User: The target is the DUF7878 domain-containing protein.

Target sequence: MGSARGDQALKFACRNFGAPDLRRRGLTASSAPVAVLLVDIEADLAISDGSRTLWNEERFPVAELARALSLWLRLPDGERGNFTFDSMTYDVLGAVRITASDEGWQVGSVFAADAPIPPVTWESLLPELVDFIEEVRDRVTALGINPDFIPGF

Starting minibinder: RENVLEELMERLQSEFGPSAEEFEIILDILENFWESSGDGFTDEQLEKIVNVLENNFGIDIPLEELKSIYDEVVQ

The predicted pose of the binder on its target:
Amino acid sequence: MGSARGDQALKFACRNFGAPDLRRRGLTASSAPVAVLLVDIEADLAISDGSRTLWNEERFPVAELARALSLWLRLPDGERGNFTFDSMTYDVLGAVRITASDEGWQVGSVFAADAPIPPVTWESLLPELVDFIEEVRDRVTALGINPDFIPGF
Amino acid sequence: RENVLEELMERLQSEFGPSAEEFEIILDILENFWESSGDGFTDEQLEKIVNVLENNFGIDIPLEELKSIYDEVVQ
């Protein structure tokens, strides 16, 4: 029995996590305003299905994404709707999108419309989103920054 | 183009007073949007700028006021 439809687990992975511009701005982990943290904390973000990278973006605002996802997941089930990443650093919406369809939940990007990720089940997607958010919170903490601006679970 | 961004930022700083660090971030964001368009801000970008300023910097400027400032500056 294959798992070729909506049961495939996606993995959100960060590499080169850091806030390289904080030092340049003369800021410490304790002195930076939240808006600065949301812009300066970055990583190379990749979404994979375990065997191949389906989408990736270098120097992506992963703390901003994690905060937006955390706030979205806190919405009640009947009110949550689709996710469209509304980032300070992009003039278009949807650098990351998560959209319900008849076949499950589709994770996508306006920057990669030609290479759609197949839909997955909510049961497989939700744990990966939680894991991503908690990984970002952990990495923020490892930088010496209070992670509370990204609500945890 | 640099004159446009400089004058817009001067107006924002005088009316709202973002911190120096916030000011630098706002300027970086505006420069990115300007480079994306190639010929100044579109109406869609101005609307995005209003939303970014309100949601992330506590700067409450109506879209029509921002458009008016931008139009004056680009003359």

Expert: All structures and binding effects discussed here come from computation, not from measurement.

User: What does F33H, in the binder's second helix, do in the first round?

Expert: It makes a poorer predicted binder. F33 packs against Y90 and D91 in a target loop, whereas the H33 variant cannot be placed on the target with confidence. Histidine's smaller, more polar ring probably covers this patch less well. The starting design stays.

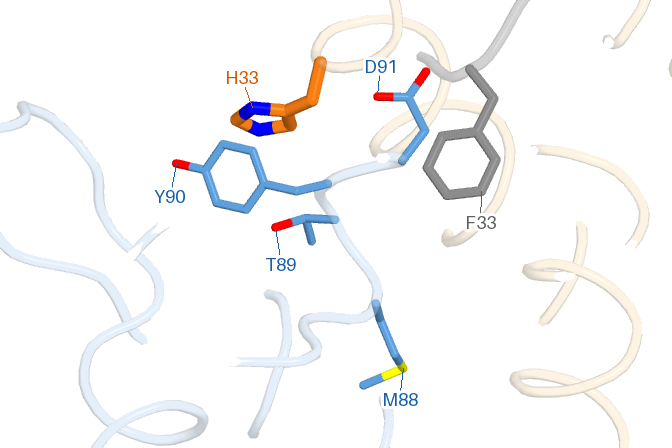
F33H is overlaid on the earlier pose near target M88, T89, Y90 and D91, with the old side chain gray, the new one orange and target residues blue. Each close-up shows one of several predicted models, with close polar atoms joined by dashes; the text follows the consensus of the predictions, so the two can differ.

User: And F33Y at the same position?

Expert: Predicted affinity rises. Y33 keeps the packing against target Y90 and D91 and adds a hydrogen bond to the backbone of target M88. Elsewhere, binder D28 gains a salt bridge with target R24. Tyrosine likely suits this loop because it preserves the ring while offering a hydroxyl to the main chain. F33Y is carried forward.

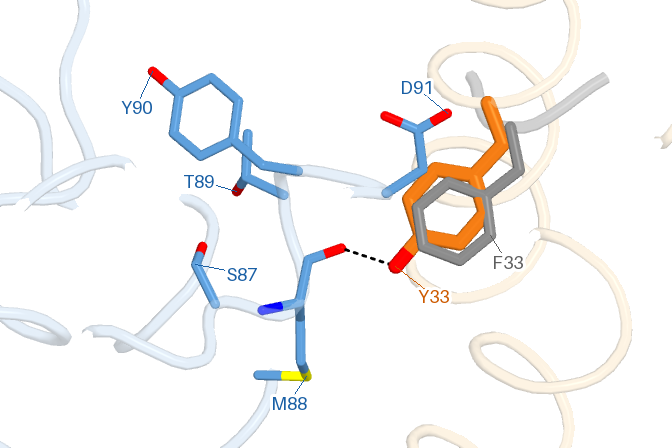
F33Y is shown with the target loop from S87 to D91.

User: What about S37R, at the end of that helix?

Expert: It is predicted to impair binding, so S37 stays. Neither serine nor arginine makes a lasting contact with the target here, and the contacts do not explain the loss.

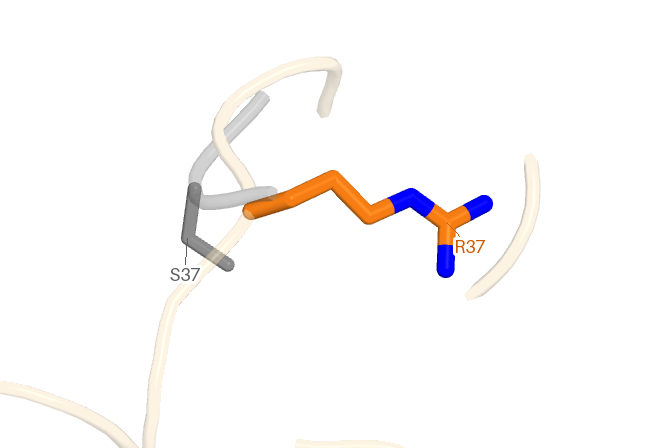
S37R is shown with no target residue near enough to draw.

User: How does N56H, in the binder's third helix, fare?

Expert: Predicted affinity is essentially unchanged. N56 packs against target M88, and H56 does the same. Either polar side chain seems able to flank the methionine, and the best design so far keeps N56.

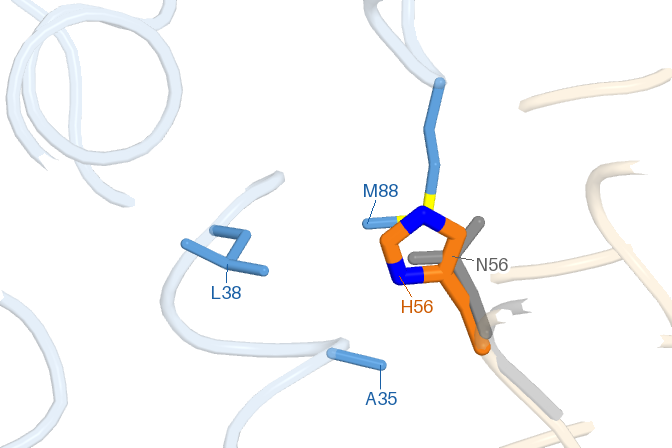
N56H appears beside target A35, L38 and M88.

User: What happens with I29A in the second helix?

Expert: The variant is expected to be a much weaker binder. I29 packs against target M88, and with alanine there is no reliable model of the complex. A lone methyl group probably leaves a gap beside the methionine, where the branched isoleucine supplies a nonpolar surface. I29 is retained.

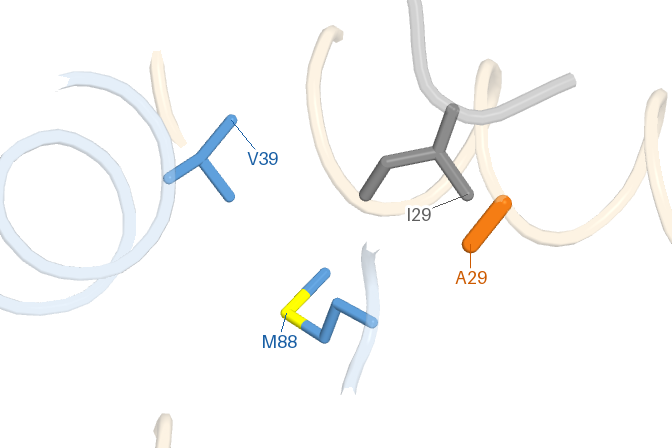
I29A is shown near target V39 and M88.

User: One helical turn earlier, what does I25W do?

Expert: Predicted affinity falls sharply. Binder I25 fits against R25, V36 and V39 of the target, while the tryptophan variant finds no dependable binding position. The large, rigid indole is probably too bulky for the space between these target helices. The substitution is dropped.

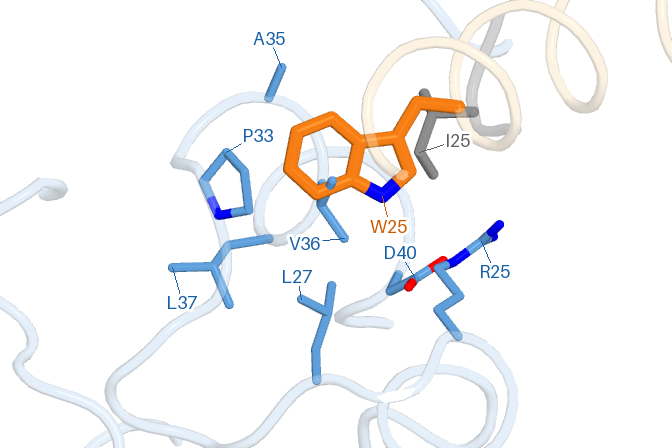
I25W is overlaid on the earlier pose among target residues including R25, A35, V36 and D40.

User: How about K48V in the third helix?

Expert: It is predicted to bind far more weakly. K48 forms a salt bridge with target D86 and a hydrogen bond to the backbone of target S87. Valine is short and uncharged and can make neither, which may be why its placement on the target becomes uncertain. K48 stays.

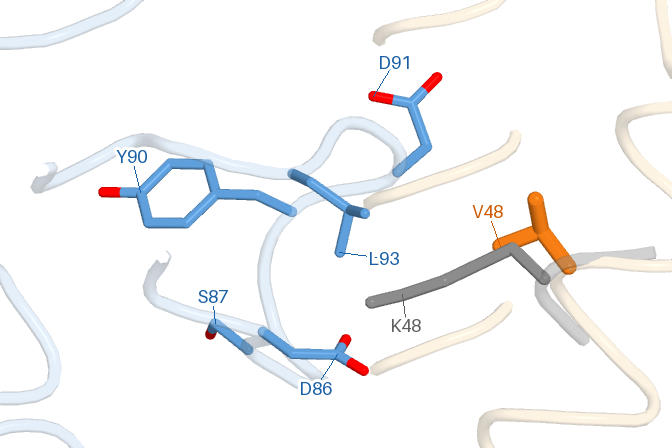
K48V is overlaid on the earlier pose near target D86, S87, Y90 and D91.

User: And K48G?

Expert: This too is a far poorer predicted binder, again without a trustworthy model of the complex. Glycine removes the amino group that reaches target D86 and S87, and it may also loosen the helix. Since valine and glycine both cost so much, the likely shared cause is the loss of lysine's reach and positive charge. K48 is kept.

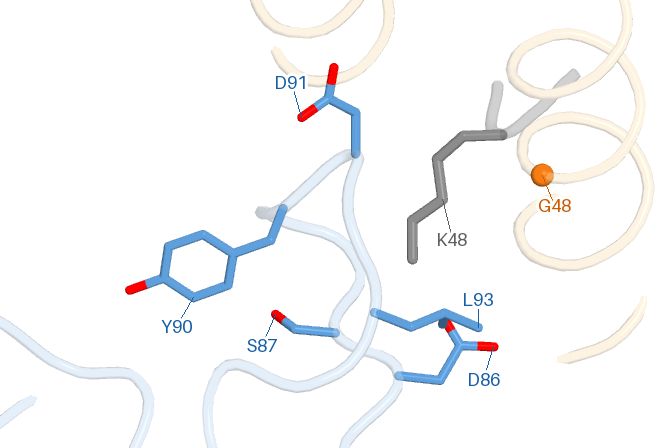
K48G is shown with target D86, S87, Y90 and D91.

User: What does F57K, also in the third helix, do?

Expert: It is predicted to impair binding severely. F57 packs against target A35 and M88. K57 holds no steady contact with the target, and the binder adopts a different pose. A charged, flexible side chain seems a poor match for that nonpolar patch, so F57 remains.

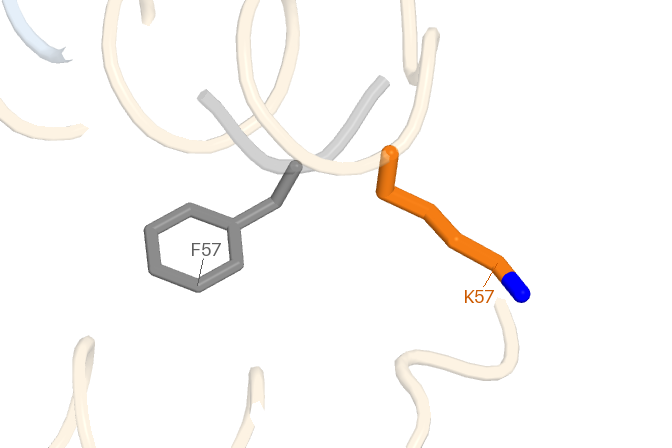
F57K is shown with the two binders superimposed and no target residue close enough to draw.

User: Back in the second helix, what about I25V?

Expert: This variant is predicted to bind more tightly. V25 still packs against target R25, V36 and V39, and binder I29 now reaches target V39 as well. Valine is one carbon smaller than isoleucine, which may let the helix settle closer. Together with the tryptophan result, this suggests a tight site that prefers a compact nonpolar side chain. I25V joins F33Y in the best design so far.

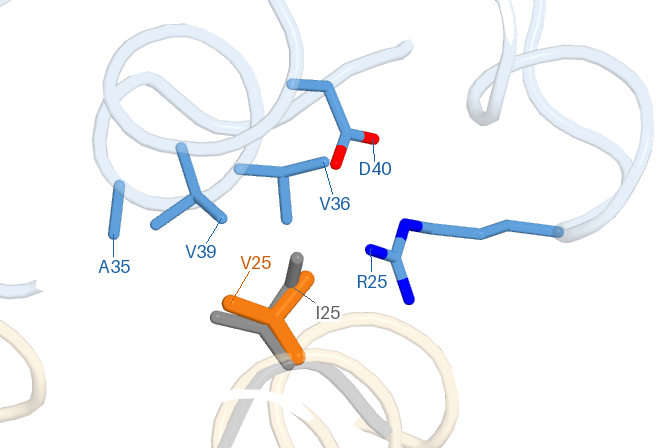
I25V is shown among target R25, A35, V36, V39 and D40.

User: What does the neighboring substitution E24S do?

Expert: It is predicted to improve binding. Binder E24 forms a salt bridge with target R25. S24 gives that up, but it packs against the same arginine and hydrogen bonds to it through both side chain and backbone. The short serine plausibly lets the arginine approach the helix, and these close contacts seem to outweigh an exposed charge pair. E24S is carried forward.

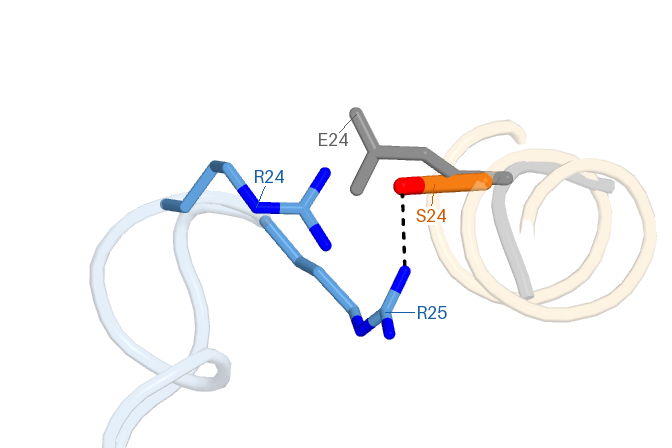
E24S appears next to target R24 and R25.

User: How does Y33R compare with the best design so far?

Expert: Predicted affinity drops steeply. Y33 packs against target Y90 and D91 and hydrogen bonds to the M88 backbone. With arginine the binder shifts, and R33 instead lies against target T89, bonds to the backbone of target V39 and sits near the like charges of target R25 and R59. Binder W34 takes over the tyrosine's contacts, but binder S24 loses its packing and backbone hydrogen bond with target R25. Losing the ring probably displaces the helix, and charge repulsion may add to the cost. Y33 stays.

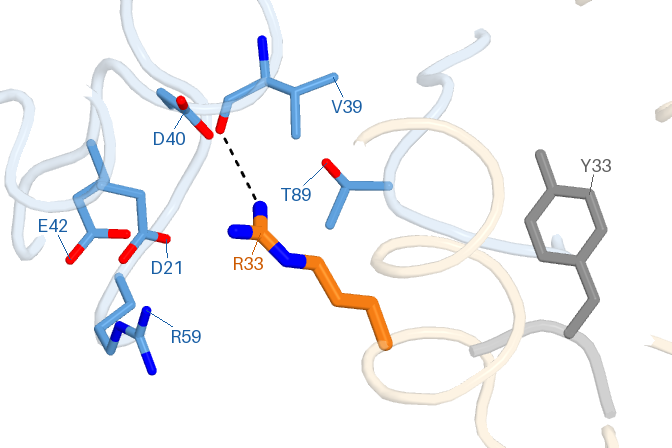
Y33R is shown with the two binders superimposed, near target V39, D40, R59 and T89.

User: What happens with F57L?

Expert: The result is a poorer predicted binder. Where F57 packs against target A35 and M88, L57 only grazes A35. Binder E22 picks up a contact with target P33, which apparently does not compensate. Leucine costs less than lysine, suggesting that nonpolar character helps but that spanning the patch takes the larger ring. F57 is retained.

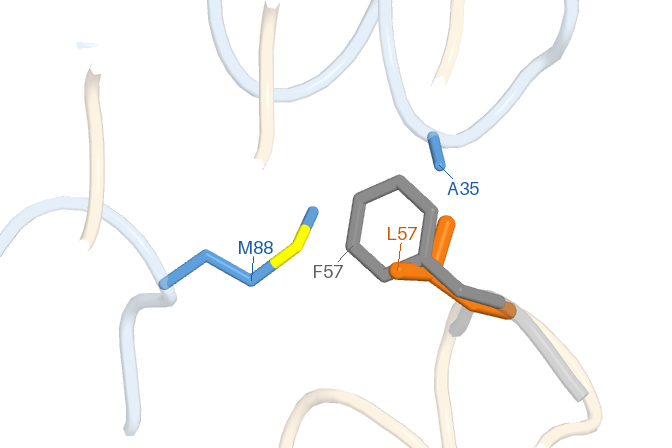
F57L is shown beside target A35 and M88.

User: And D28N in the second helix?

Expert: It is expected to be a weaker binder. D28 forms salt bridges with target R24 and R25, though it also lies near the negative charge of target D21. N28 loses both bridges and merely brushes D21. Attraction to the two arginines seems to matter more than relief from that repulsion, so D28 stays.

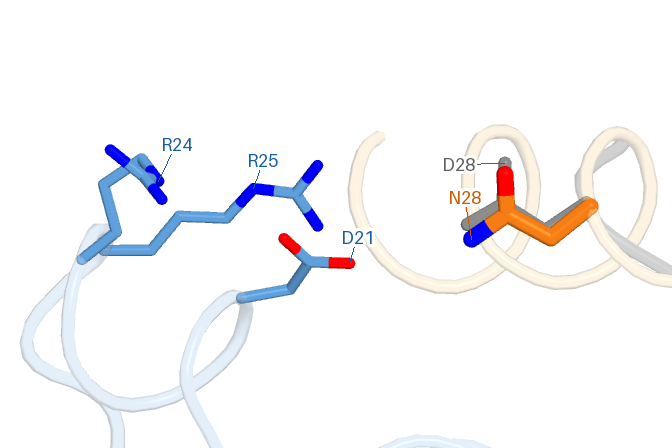
D28N is shown with target D21, R24 and R25.

User: What about D39N, in the loop after the binder's second helix?

Expert: Predicted binding stays about the same. Neither D39 nor N39 is in steady contact with the target, so the charge here seems to matter little. The substitution is not adopted.

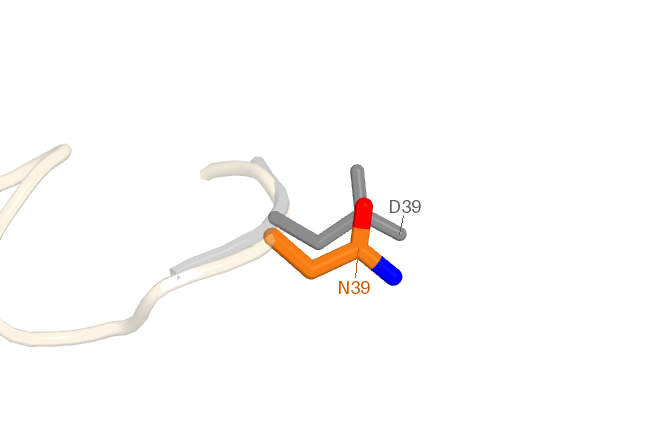
D39N is shown with no target residue in drawing range.

User: What does N32K do in the second helix?

Expert: It leaves predicted affinity roughly level. N32 makes only glancing contact with target T89, while the longer K32 packs against it. An added contact need not bring a gain, perhaps because a flexible side chain gives up freedom to make it. N32 is kept.

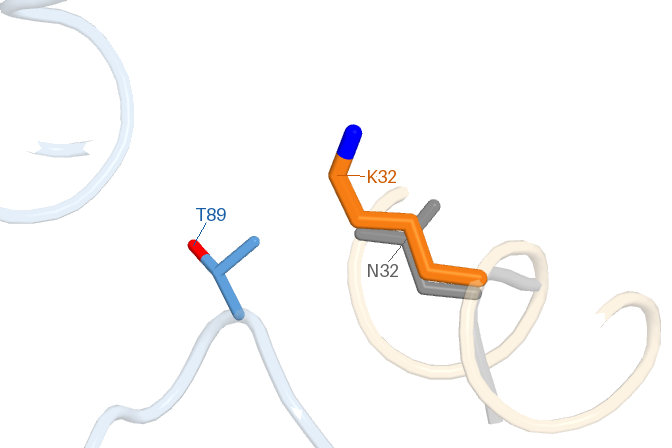
N32K appears beside target T89.

User: How does Y33G fare?

Expert: It is predicted to bind much more weakly. The tyrosine's packing and hydrogen bond give way to faint contact with target T89 and Y90. Binder W34 again steps in at target M88, Y90 and D91, but binder S36 loses its hydrogen bond to D91, binder Q45 its packing on D91, and binder S24 its packing on target R25. As with histidine and arginine, the likely lesson is that a large aromatic ring here helps seat the rest of the interface. Y33 remains.

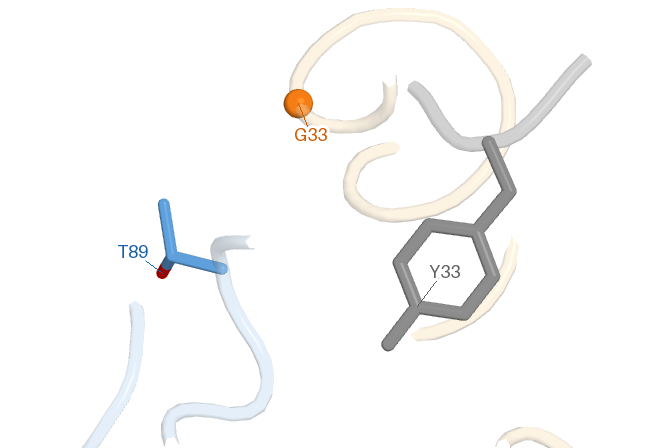
Y33G is shown with the two binders superimposed, near target T89.

User: And E22G, early in the second helix?

Expert: There is no appreciable change in predicted binding. Neither E22 nor G22 keeps a contact with the target, which probably explains the tolerance. The binder keeps E22.

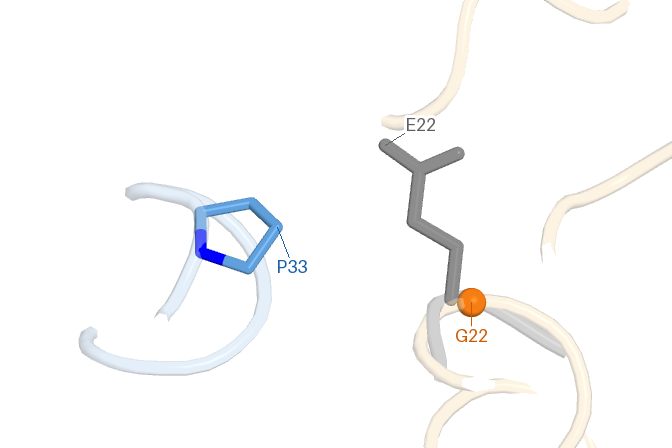
E22G is shown near target P33.

User: Which design is best overall, and what does this target want from a binder?

Expert: The best design combines F33Y, I25V and E24S. It is a far better predicted binder than the starting design, and its interface is modelled with confidence.

Final sequence: RENVLEELMERLQSEFGPSAEEFSVILDILENYWESSGDGFTDEQLEKIVNVLENNFGIDIPLEELKSIYDEVVQ

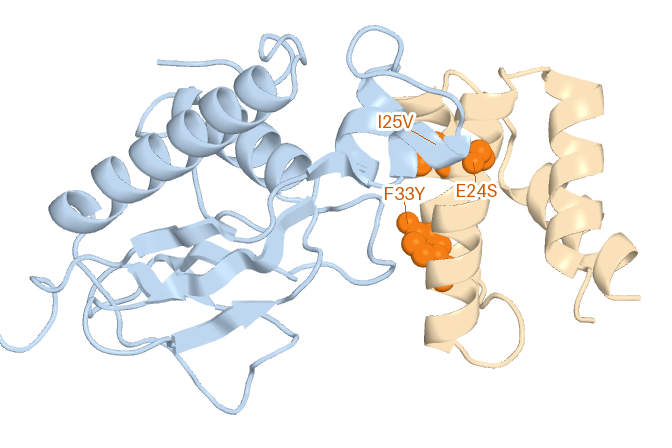
The final complex has the target in pale blue, the binder in pale orange and the side chains that differ from the start as orange spheres.

The predictions favor a closely fitted nonpolar core: a compact valine at binder position 25 against target V36 and V39, isoleucine at 29 against target V39 and M88, and phenylalanine at 57 across target A35 and M88. At binder position 33 they favor tyrosine, whose ring rests on target Y90 and D91 while its hydroxyl can reach the M88 backbone.

Around that core, they favor lysine at binder position 48 for target D86 and the nearby backbone, aspartate at 28 for target R24 and R25, and a small hydrogen-bonding serine at 24 for target R25. Binder E21 on target L27, binder V52 on target M88, and binder S36 and Q45 on target D91 also contribute contacts, though no round tests them. Binder positions 22, 32, 39 and 56 tolerate the one substitution tried at each.

The predictions argue against great bulk at binder position 25, smaller side chains at 29 or 57, positive charge at 33, 37 or 57, giving up the large aromatic ring at 33, and removing the charge at 28 or 48.